Engineer: This site asks an antibody to cover a hydrophobic patch of helical leucines and valine while also accommodating the arginines, aspartate and exposed backbone beside it. The target is a DUF3572 domain-containing protein from Paracoccaceae, and the binder is an antibody Fv.

Target sequence: MSRQETAEITALQALGWLVGQPEELGGFLNASGASPGDLARLARDPHFLAAMIDFLLETDDRVLACTRDLNLPPTALGEARQGLPGGRDPHWT

Starting design: VH: QVQLVQSGAEVKKPGASVKVSCKASGYILTDHSMHWVRQAPGQGLEWVGWIIPILGKAFYAQKFRGRVTMTRDTSISTAYMELSRLRSDDTAVYYCARDIDYPGRDAFDYWGRGTLVTVSS VL: QAVLTQPPSVSGAPGQRVTISCTGSSSNIGAGKFVHWYQQLPGTAPKLLIYGNNKRASGVPDRFSGSKSGTSASLAITGLQAEDEADYYCQSYDISTGEIVFGGGTQLTVL

Co-folded model of the target and the binder:
């Protein structure tokens, strides 16, 4: 499984968690310009998943609540972000 | 040829539960969100909530949180809404409706014919 | 109470023009959220009429049109026909609750 495929799986788990958080979901939809009806299509879009992970990473409270509820290490969202579009430049090193 | 076929009318007593089904055909269930909307006799439309079938996750209107559960079975292209602790004012037609899935738009382009749920003592 | 406000009823003669208003707030229509319109004939499910403020759904005649300005939206029906007698609902999205919201509905009578 590629690094991006692994990151997309983690991001889908995080999106599923976010949908169960009414206040946080509302904040993300407002910030991203998305609506509830977009989520089925956008769940398959790595750029959208990256934006959703960035939203979670904005605060420690979001990261800790999400990773605790998903039984993931606290670093899992940051690691997933690096496997999504705009996370790592392959020519940088 | 998109169709949403709902289960038949139900008569329930107060305190019971009801589970309404909505079978989708003519499209892939996981490509669109599904909404549930109810309409009490002689009243307007009231949004109950939505499910994202690819995730199996749902979001409920605050009025129904704690009493409603939305699920799906992708293997038979069917969405479900279960409402518990029924009261007489839950008497309504319950519709499933497909989200059009256009960017930034939450319109419902196909509706089931509705399921009448009657709650009476 | 419906979140979006519509007049309870409107009427018009055949061939005339009617409008149906839909008034929201700064947390829905006023936040730039789209307005959609549904027609509900007696004893039937609602049918999508207008989406994205002003786009007609497939098969909807061009005598139906929608517009949005500020915190309000409007559905206009020209060349009124007897078949247009129905209930009409507006719909939007409210960012303060995260919920889909409807108007209370407008009963159109064709005289």
């Amino acid at each position: 499984m590629s690094r991006q495929e692994t990151a997309e799986i983690t991001a889908l788990q995080a999106l599923g968690w976010l949908v169960g958080q009414p206040e946080e979901l509302g904040g993300f939809l407002n910030a991203s310009g998305a609506s509830p009806g977009d989520l089925a299509r956008l769940a398959r879009d790595p750029h959208f998943l990256a934006a959703m992970i960035d939203f979670l990473l904005e605060t420690d409270d979001r990261v800790l609540a999400c990773t605790r509820d998903l039984n993931l290490p606290p670093t899992a969202l940051g690691e997933a972000r690096q496997g999504l579009p705009g996370g790592r430049d392959p020519h940088w090193t | 040829q998109v169709q949403l076929v709902q289960s038949g009318a139900e008569v329930k007593k107060p305190g019971a539960s009801v589970k309404v089904s909505c079978k989708a055909s003519g499209y892939i269930l996981t490509d669109h969100s599904m909404h549930w909307v109810r309409q009490a006799p002689g009243q307007g439309l009231e949004w109950v909530g939505w499910i994202i079938p690819i995730l199996g996750k749902a979001f409920y209107a605050q009025k129904f949180r704690g009493r409603v559960t939305m699920t799906r079975d992708t293997s038979i292209s069917t969405a479900y809404m279960e409402l518990s602790r029924l009261r007489s004012d839950d008497t309504a037609v319950y519709y499933c409706a497909r989200d059009i899935d256009y960017p930034g738009r939450d319109a419902f382009d196909y509706w089931g014919r509705g399921t009448l749920v009657t709650v009476s003592s | 109470q419906a979140v979006l406000t519509q007049p309870p009823s409107v009427s018009g003669a055949p061939g005339q023009r009617v409008t149906i208003s839909c008034t929201g707030s700064s947390s829905n229509i006023g936040a730039g959220k789209f307005v959609h319109w549904y027609q509900q004939l007696p004893g039937t499910a609602p049918k999508l009429l207008i989406y994205g403020n002003n786009k007609r759904a497939s098969g909807v005649p061009d005598r139906f049109s929608g517009s949005k300005s500020g915190t309000s939206a409007s559905l206009a029906i020209t060349g009124l026909q007897a078949e247009d007698e129905a209930d009409y609902y507006c719909q939007s999205y409210d960012i303060s609750t995260g919920e889909i919201v409807f108007g209370g509905g407008t009963q159109l009578t064709v005289l």

Analyst: The structures are predicted and every outcome is computed from their interfaces, so nothing here is measured. Numbering runs sequentially along each chain and follows no antibody scheme.

Engineer: Heavy-chain Leu55 rests against target Leu15, and the backbone of heavy-chain Gly104 hydrogen-bonds to target Asp38. Does Leu55→Gly + Gly104→Asn make a better or a worse binder?

Analyst: A far worse one, by prediction, so the starting design stays. The variant has no reliable placement on the target. Losing a hydrophobic side chain or constraining a glycine backbone could each hurt, and this trial cannot separate them.

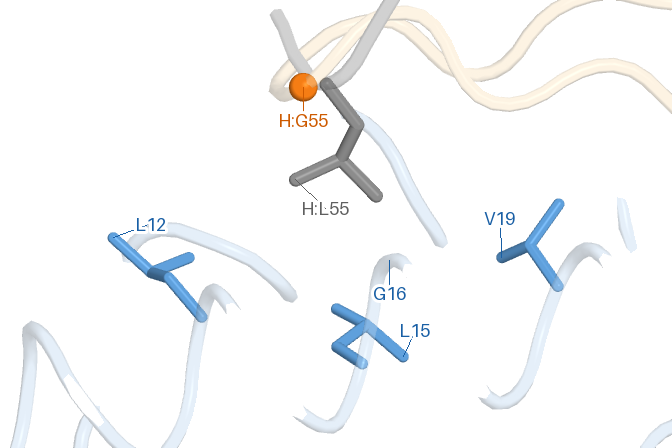
Heavy-chain Leu55→Gly is laid onto the earlier design's pose near target Leu12, Leu15, Gly16 and Val19, with the old side chain gray, the new residue orange and the target blue. Here and below, any dashes link polar atoms that lie close in one sampled model; the text follows the consensus of the predictions, so the two can differ.

Engineer: Heavy-chain Thr30 makes a backbone hydrogen bond to target Arg44, while heavy-chain Tyr102 grazes target Asp38 and Arg41. What happens to binding with Thr30→Met + Tyr102→Arg?

Analyst: Predicted binding is roughly unchanged, and neither edit is kept. Met30 only brushes target Ala40 and Arg44, as Arg102 does target Ser35 and Asp38. Both side chains seem peripheral here.

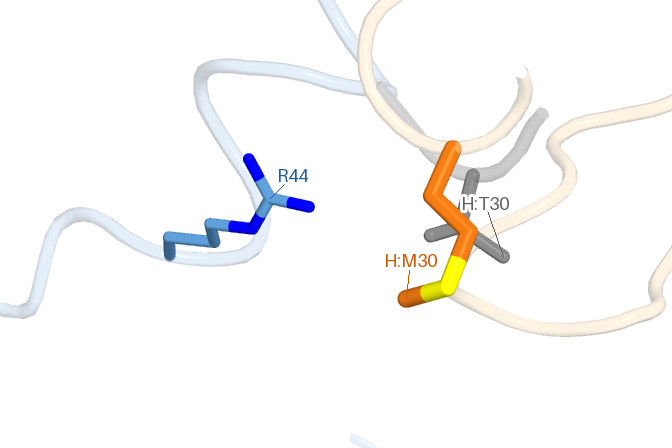
Heavy-chain Thr30→Met is shown beside target Arg44.

Engineer: Heavy-chain Asp101 lies against target Arg41. Does binding get worse or better with Asp101→Leu?

Analyst: Worse, the prediction suggests. No dependable pose emerges, but removing a negative charge beside an arginine plausibly costs some electrostatic attraction.

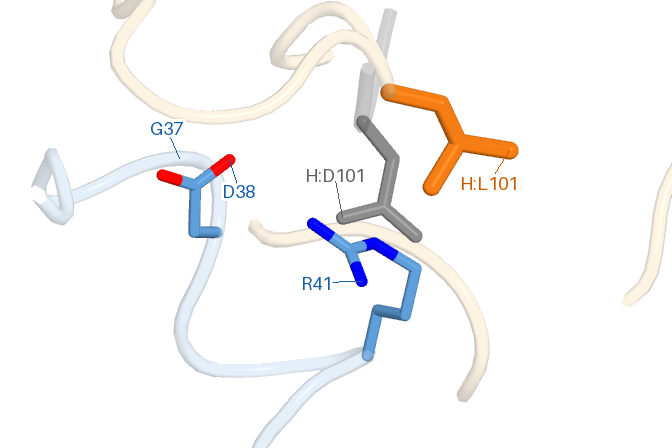
Heavy-chain Asp101→Leu appears with target Gly37, Asp38 and Arg41.

Engineer: Heavy-chain Lys57 lies across target Gly16 and Val19. Would a Lys57→Tyr variant lose grip?

Analyst: Yes, its modelled grip loosens. Its placement is uncertain, so I can only infer that a rigid ring fits this stretch of helix less easily than flexible lysine.

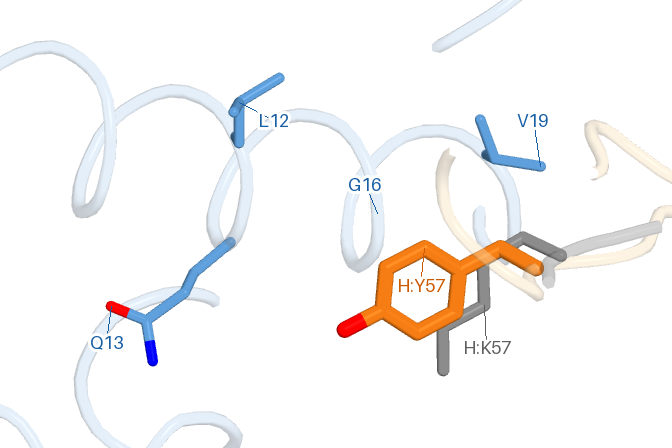
Heavy-chain Lys57→Tyr is drawn with target Leu12, Gln13, Gly16 and Val19.

Engineer: In CDR-H2, heavy-chain Ile52 contacts target Val19, Leu39 and Ala40, and heavy-chain Ile54 meets target Arg44. Is the binder better or worse with Ile52→Leu + Ile54→Leu?

Analyst: Better, as computed, and this becomes the best design so far. Leu52 keeps target Leu39 and Ala40, and Leu54 keeps target Arg44. Heavy-chain Trp50 picks up target Val19, while heavy-chain Asp101 leaves target Arg41. Moving the side-chain branch points outward may let the hydrophobic surfaces settle together, though neither edit is isolated.

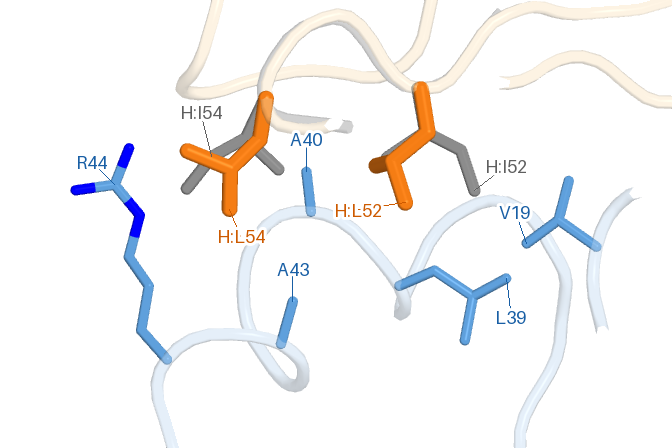
Heavy-chain Ile52→Leu + Ile54→Leu is shown with target Val19, Leu39, Ala40, Ala43 and Arg44.

Engineer: Heavy-chain Asp99 in CDR-H3 sits against target Gly37. What does Asp99→Gln do to binding?

Analyst: Predicted binding gets weaker. Gln99 keeps that contact and even hydrogen-bonds to the glycine's backbone, so the contacts do not explain the decline. The longer side chain may be awkward to accommodate.

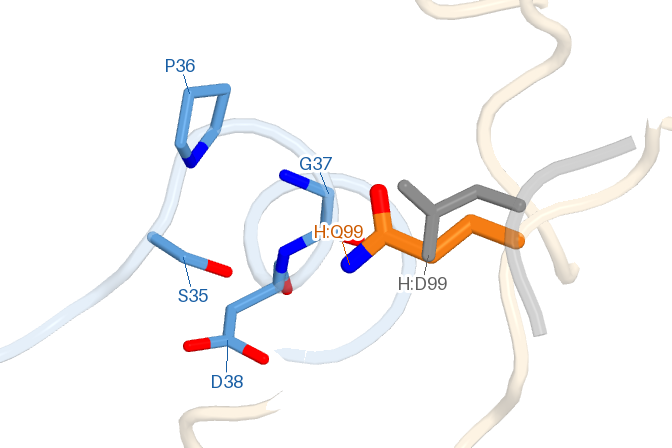
Heavy-chain Asp99→Gln appears beside target Ser35, Pro36, Gly37 and Asp38.

Engineer: Heavy-chain Leu55 now touches target Leu12 and Leu15, and heavy-chain Lys57 still covers target Gly16 and Val19. Is binding worse or better with Leu55→Trp + Lys57→Asn?

Analyst: Far worse, according to the prediction, which finds no convincing pose. Tryptophan may crowd the target leucines, and asparagine may suit the nonpolar surface poorly. Either or both could be responsible.

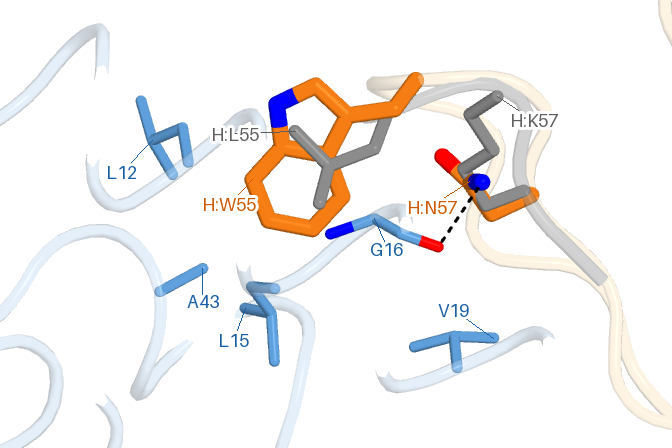
Heavy-chain Leu55→Trp + Lys57→Asn is drawn with target Leu12, Leu15, Gly16, Val19 and Ala43.

Engineer: Heavy-chain Ala58 only skims target Val19 and Gly20. Would Ala58→Thr loosen the binder's hold?

Analyst: Yes, the expected hold is much looser. With no trustworthy pose the cause is unclear, but a branched side chain might disturb the shape of CDR-H2.

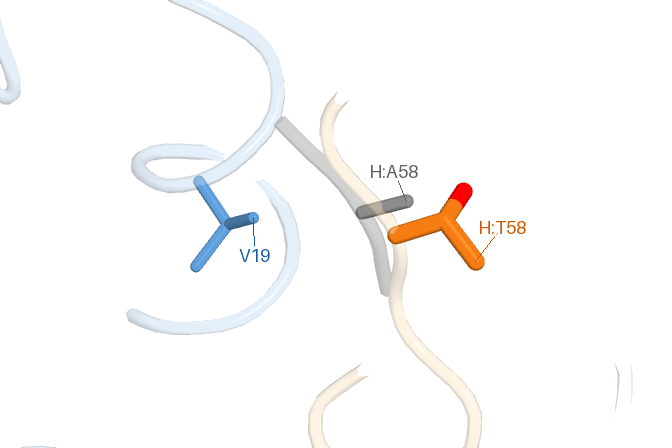
Heavy-chain Ala58→Thr is shown near target Val19.

Engineer: At that same lightly touching alanine, does heavy-chain Ala58→Asn give a better or a worse binder?

Analyst: A worse one in the prediction, though the drop is smaller than with threonine. Asn58 just grazes target Val19, so it seems to add bulk and polarity without finding a partner.

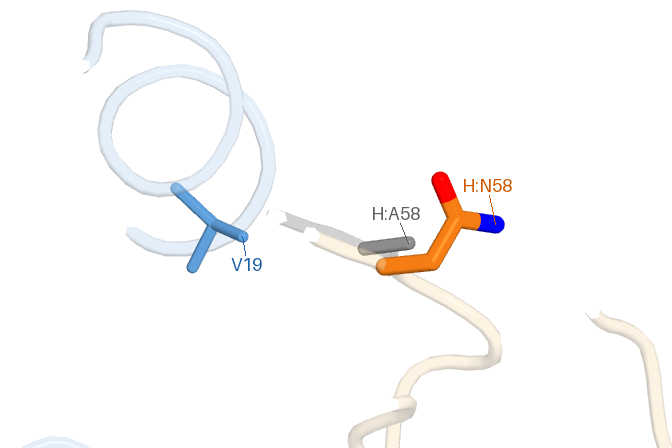
Heavy-chain Ala58→Asn is shown near target Val19.

Engineer: Heavy-chain Asp31 in CDR-H1 forms a salt bridge with target Arg44. What happens if we go with Asp31→Val?

Analyst: Computed binding gets much weaker. Val31 makes only glancing contact with target Ala40 and Arg41. It has no charge to pair with target Arg44, so the lost salt bridge is the likely cause.

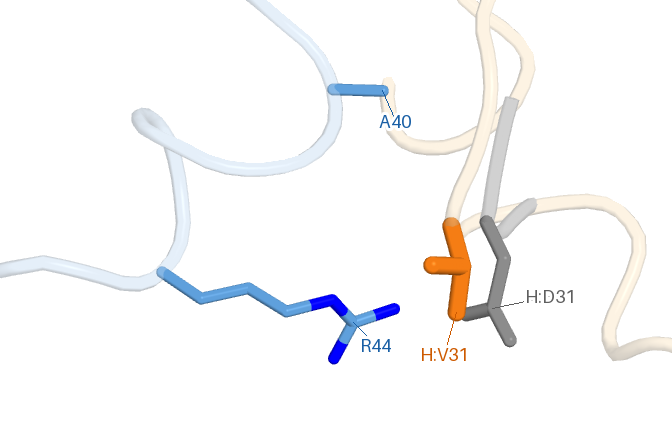
Heavy-chain Asp31→Val appears with target Ala40 and Arg44.

Engineer: Heavy-chain Phe59 covers target Val19, Pro22 and Leu25, and heavy-chain Asp99 meets target Gly37. Does binding get worse or better with Phe59→Val + Asp99→Asn?

Analyst: Most likely neither, by prediction, so the pair is not kept. Val59 scarcely reaches target Val19 and Leu25, heavy-chain Trp50 loses target Val19, and Asn99 stays on target Gly37. Either the lost packing matters little or the asparagine offsets it.

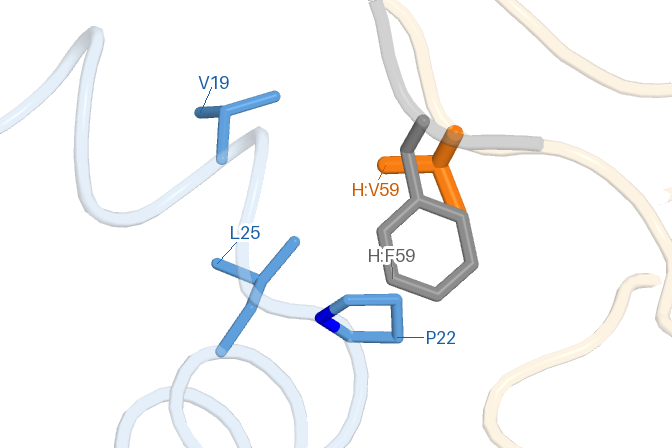
Heavy-chain Phe59→Val is drawn with target Val19, Pro22 and Leu25.

Engineer: Heavy-chain Ser33 brushes target Pro36 and Ala40, and light-chain Ile95 brushes target Asn30. Would heavy-chain Ser33→Tyr + light-chain Ile95→Thr cost grip?

Analyst: Yes, the predicted grip loosens greatly, and the binder cannot be placed with confidence. Tyrosine may be too large for the space by target Pro36, but the light-chain edit could also contribute.

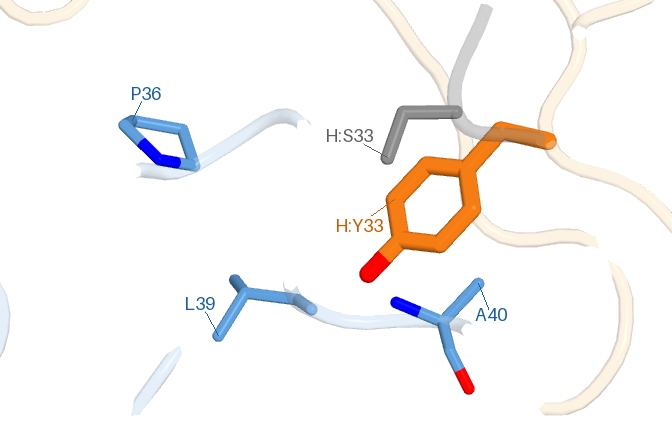
Heavy-chain Ser33→Tyr appears beside target Pro36, Leu39 and Ala40.

Engineer: Heavy-chain Arg105 makes only marginal contact with target Ser35 and Asp38. Does Arg105→Ser make the binder better or worse?

Analyst: Better, as modelled, and it joins the two leucines in the best design so far. Ser105 makes a backbone hydrogen bond to target Ser35, and heavy-chain Asp106 gains contact with target Pro36. Shedding a long, little-used side chain may let CDR-H3 sit closer.

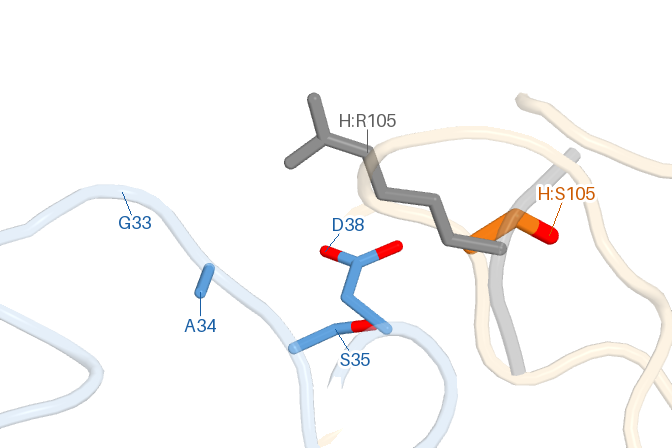
Heavy-chain Arg105→Ser is shown with target Gly33, Ala34, Ser35 and Asp38.

Engineer: Heavy-chain Thr30 now just grazes target Ala40 and Arg44, while heavy-chain Lys57 remains on target Gly16 and Val19. What happens with Thr30→Ala + Lys57→Tyr?

Analyst: Binding is predicted to weaken. Ala30 keeps the same faint contacts. Tyr57 touches target Gly16 and hydrogen-bonds to the backbone of target Leu12, but heavy-chain Leu55 loses target Leu15. Tyrosine is the likelier cause, since it also hurts alone, perhaps by displacing neighbouring packing.

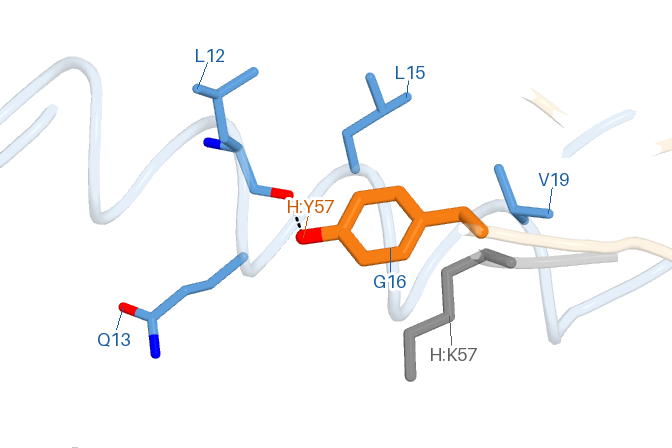
Heavy-chain Lys57→Tyr appears with target Leu12, Gln13, Leu15, Gly16 and Val19.

Engineer: With heavy-chain Lys57 on that same patch and heavy-chain Asp99 on target Gly37, is binding worse or better after Lys57→Ala + Asp99→Asn?

Analyst: Better, the prediction indicates, and both edits carry forward. Ala57 still covers target Gly16 and Val19, and Asn99 keeps target Gly37. Heavy-chain Ser33 gains a hydrogen bond to the backbone of target Pro36, while heavy-chain Ser105 loses its bond to target Ser35. A methyl group seems sufficient at 57, and a neutral amide may be easier to bury at 99, but the credit cannot be divided.

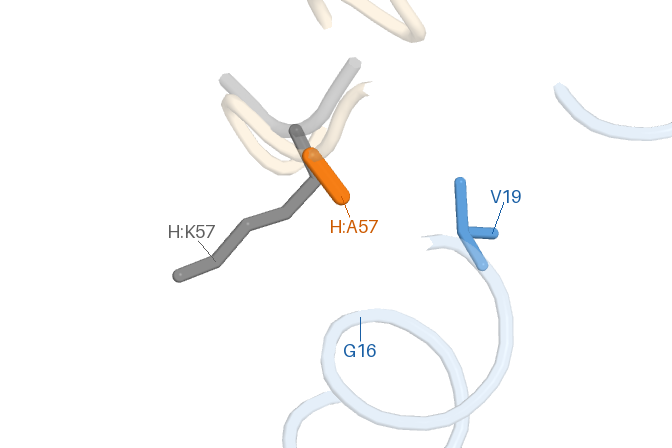
Heavy-chain Lys57→Ala is drawn beside target Gly16 and Val19.

Engineer: Given that hydrogen bond from heavy-chain Ser33 to target Pro36, would Ser33→Leu lose grip?

Analyst: No, the computed grip tightens, making this the best design so far. Leu33 trades the bond for packing against the proline. Heavy-chain Thr30 hydrogen-bonds to target Arg44, heavy-chain Trp50 reaches target Leu25, and light-chain Ile95 makes a backbone hydrogen bond to target Asn30, although heavy-chain Asp106 leaves target Pro36. Leucine probably fills spare room and improves the seating of the wider interface.

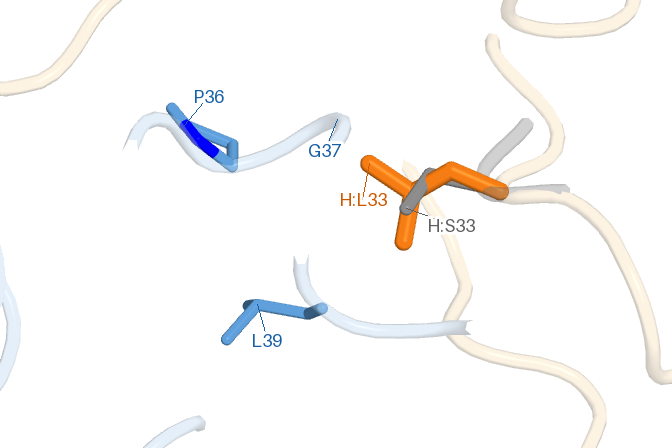
Heavy-chain Ser33→Leu is shown with target Pro36, Gly37 and Leu39.

Engineer: Heavy-chain Trp50 spans target Val19, Leu25, Pro36 and Leu39. Heavy-chain Asp106 hydrogen-bonds to target Ser35 and the backbone of target Gly37. Does Trp50→Val + Asp106→Asn give a better or a worse binder?

Analyst: A far worse one, by prediction. Asn106 preserves both hydrogen bonds, but Val50 has no consistent contact with the target. Heavy-chain Leu33 shifts from target Pro36 to Gly37 and Ala40, and light-chain Ile95 lets go of target Asn30. Losing the broad indole ring is the likelier cause, though the charge change is not tested separately.

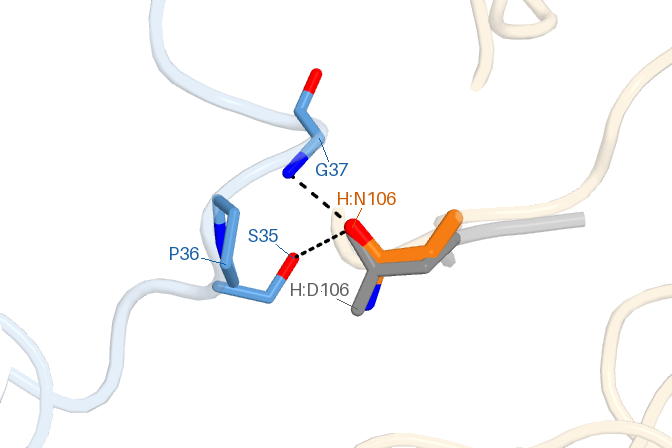
Heavy-chain Asp106→Asn appears with target Ser35, Pro36 and Gly37.

Engineer: Heavy-chain Ala58 still only skims target Val19. What does Ala58→Leu do to binding?

Analyst: Modelled binding gets much weaker. Leu58 makes no firmer contact. Heavy-chain Trp50, Ala57 and Arg65 lose target Leu25, Gly16 and Pro22 respectively, and a new salt bridge from heavy-chain Asp101 to target Arg41 does not compensate. The extra bulk probably shifts the loop, which would also fit the threonine and asparagine results.

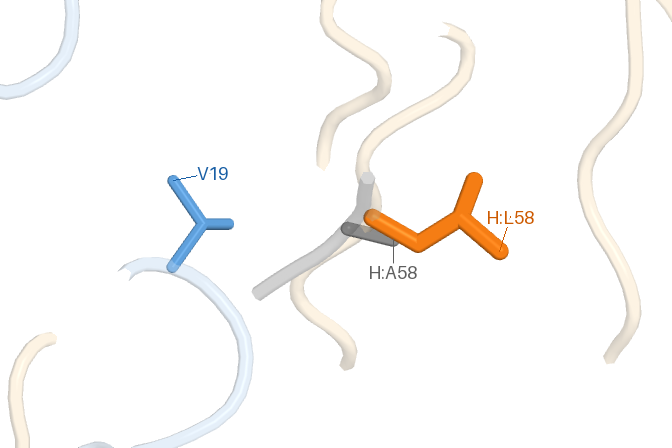
Heavy-chain Ala58→Leu is drawn near target Val19.

Engineer: Which design ranks best overall?

Analyst: The one carrying heavy-chain Ser33→Leu + Ile52→Leu + Ile54→Leu + Lys57→Ala + Asp99→Asn + Arg105→Ser. It is predicted to bind far better than the start, with a confidently modelled interface.

Its sequence: VH: QVQLVQSGAEVKKPGASVKVSCKASGYILTDHLMHWVRQAPGQGLEWVGWILPLLGAAFYAQKFRGRVTMTRDTSISTAYMELSRLRSDDTAVYYCARNIDYPGSDAFDYWGRGTLVTVSS VL: QAVLTQPPSVSGAPGQRVTISCTGSSSNIGAGKFVHWYQQLPGTAPKLLIYGNNKRASGVPDRFSGSKSGTSASLAITGLQAEDEADYYCQSYDISTGEIVFGGGTQLTVL

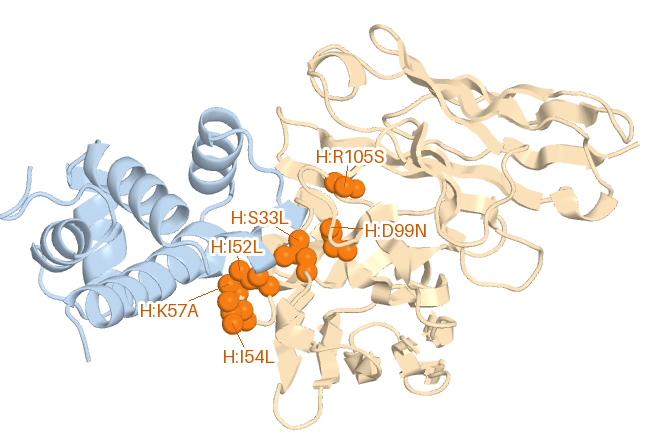
The whole final complex shows the target in pale blue and the binder in pale orange, with side chains that differ from the start as orange spheres.

Engineer: What does this target want from a binder?

Analyst: The predictions favor a hydrophobic heavy-chain surface built around Trp50, with leucines at 33, 52 and 55 covering target Pro36, Leu39, Ala40, Leu12 and Leu15. Alanine suffices at heavy-chain 57, and is preferred at 58 over every replacement tried. Heavy-chain Phe59 covers target Pro22 and Leu25, though its ring is not shown to be essential.

At the polar edge, they favor acidic heavy-chain Asp31 against target Arg44, with heavy-chain Thr30 and Leu54 alongside. Compact heavy-chain Asn99, Gly104 and Asp106 meet the target from Ser35 to Asp38, helped by a small residue at heavy-chain 105. Light-chain Tyr93 and Ile95 add contacts with target Pro36 and Asn30.

On the heavy chain, the predictions disfavor hydrophobic replacements for Asp31 or Asp101, tyrosine at 57, added bulk at 58 and glutamine at 99. Paired edits also caution against shrinking Trp50 or drastically resizing Leu55. An extra hydrogen bond or salt bridge does not ensure better predicted binding, especially when the surrounding packing suffers.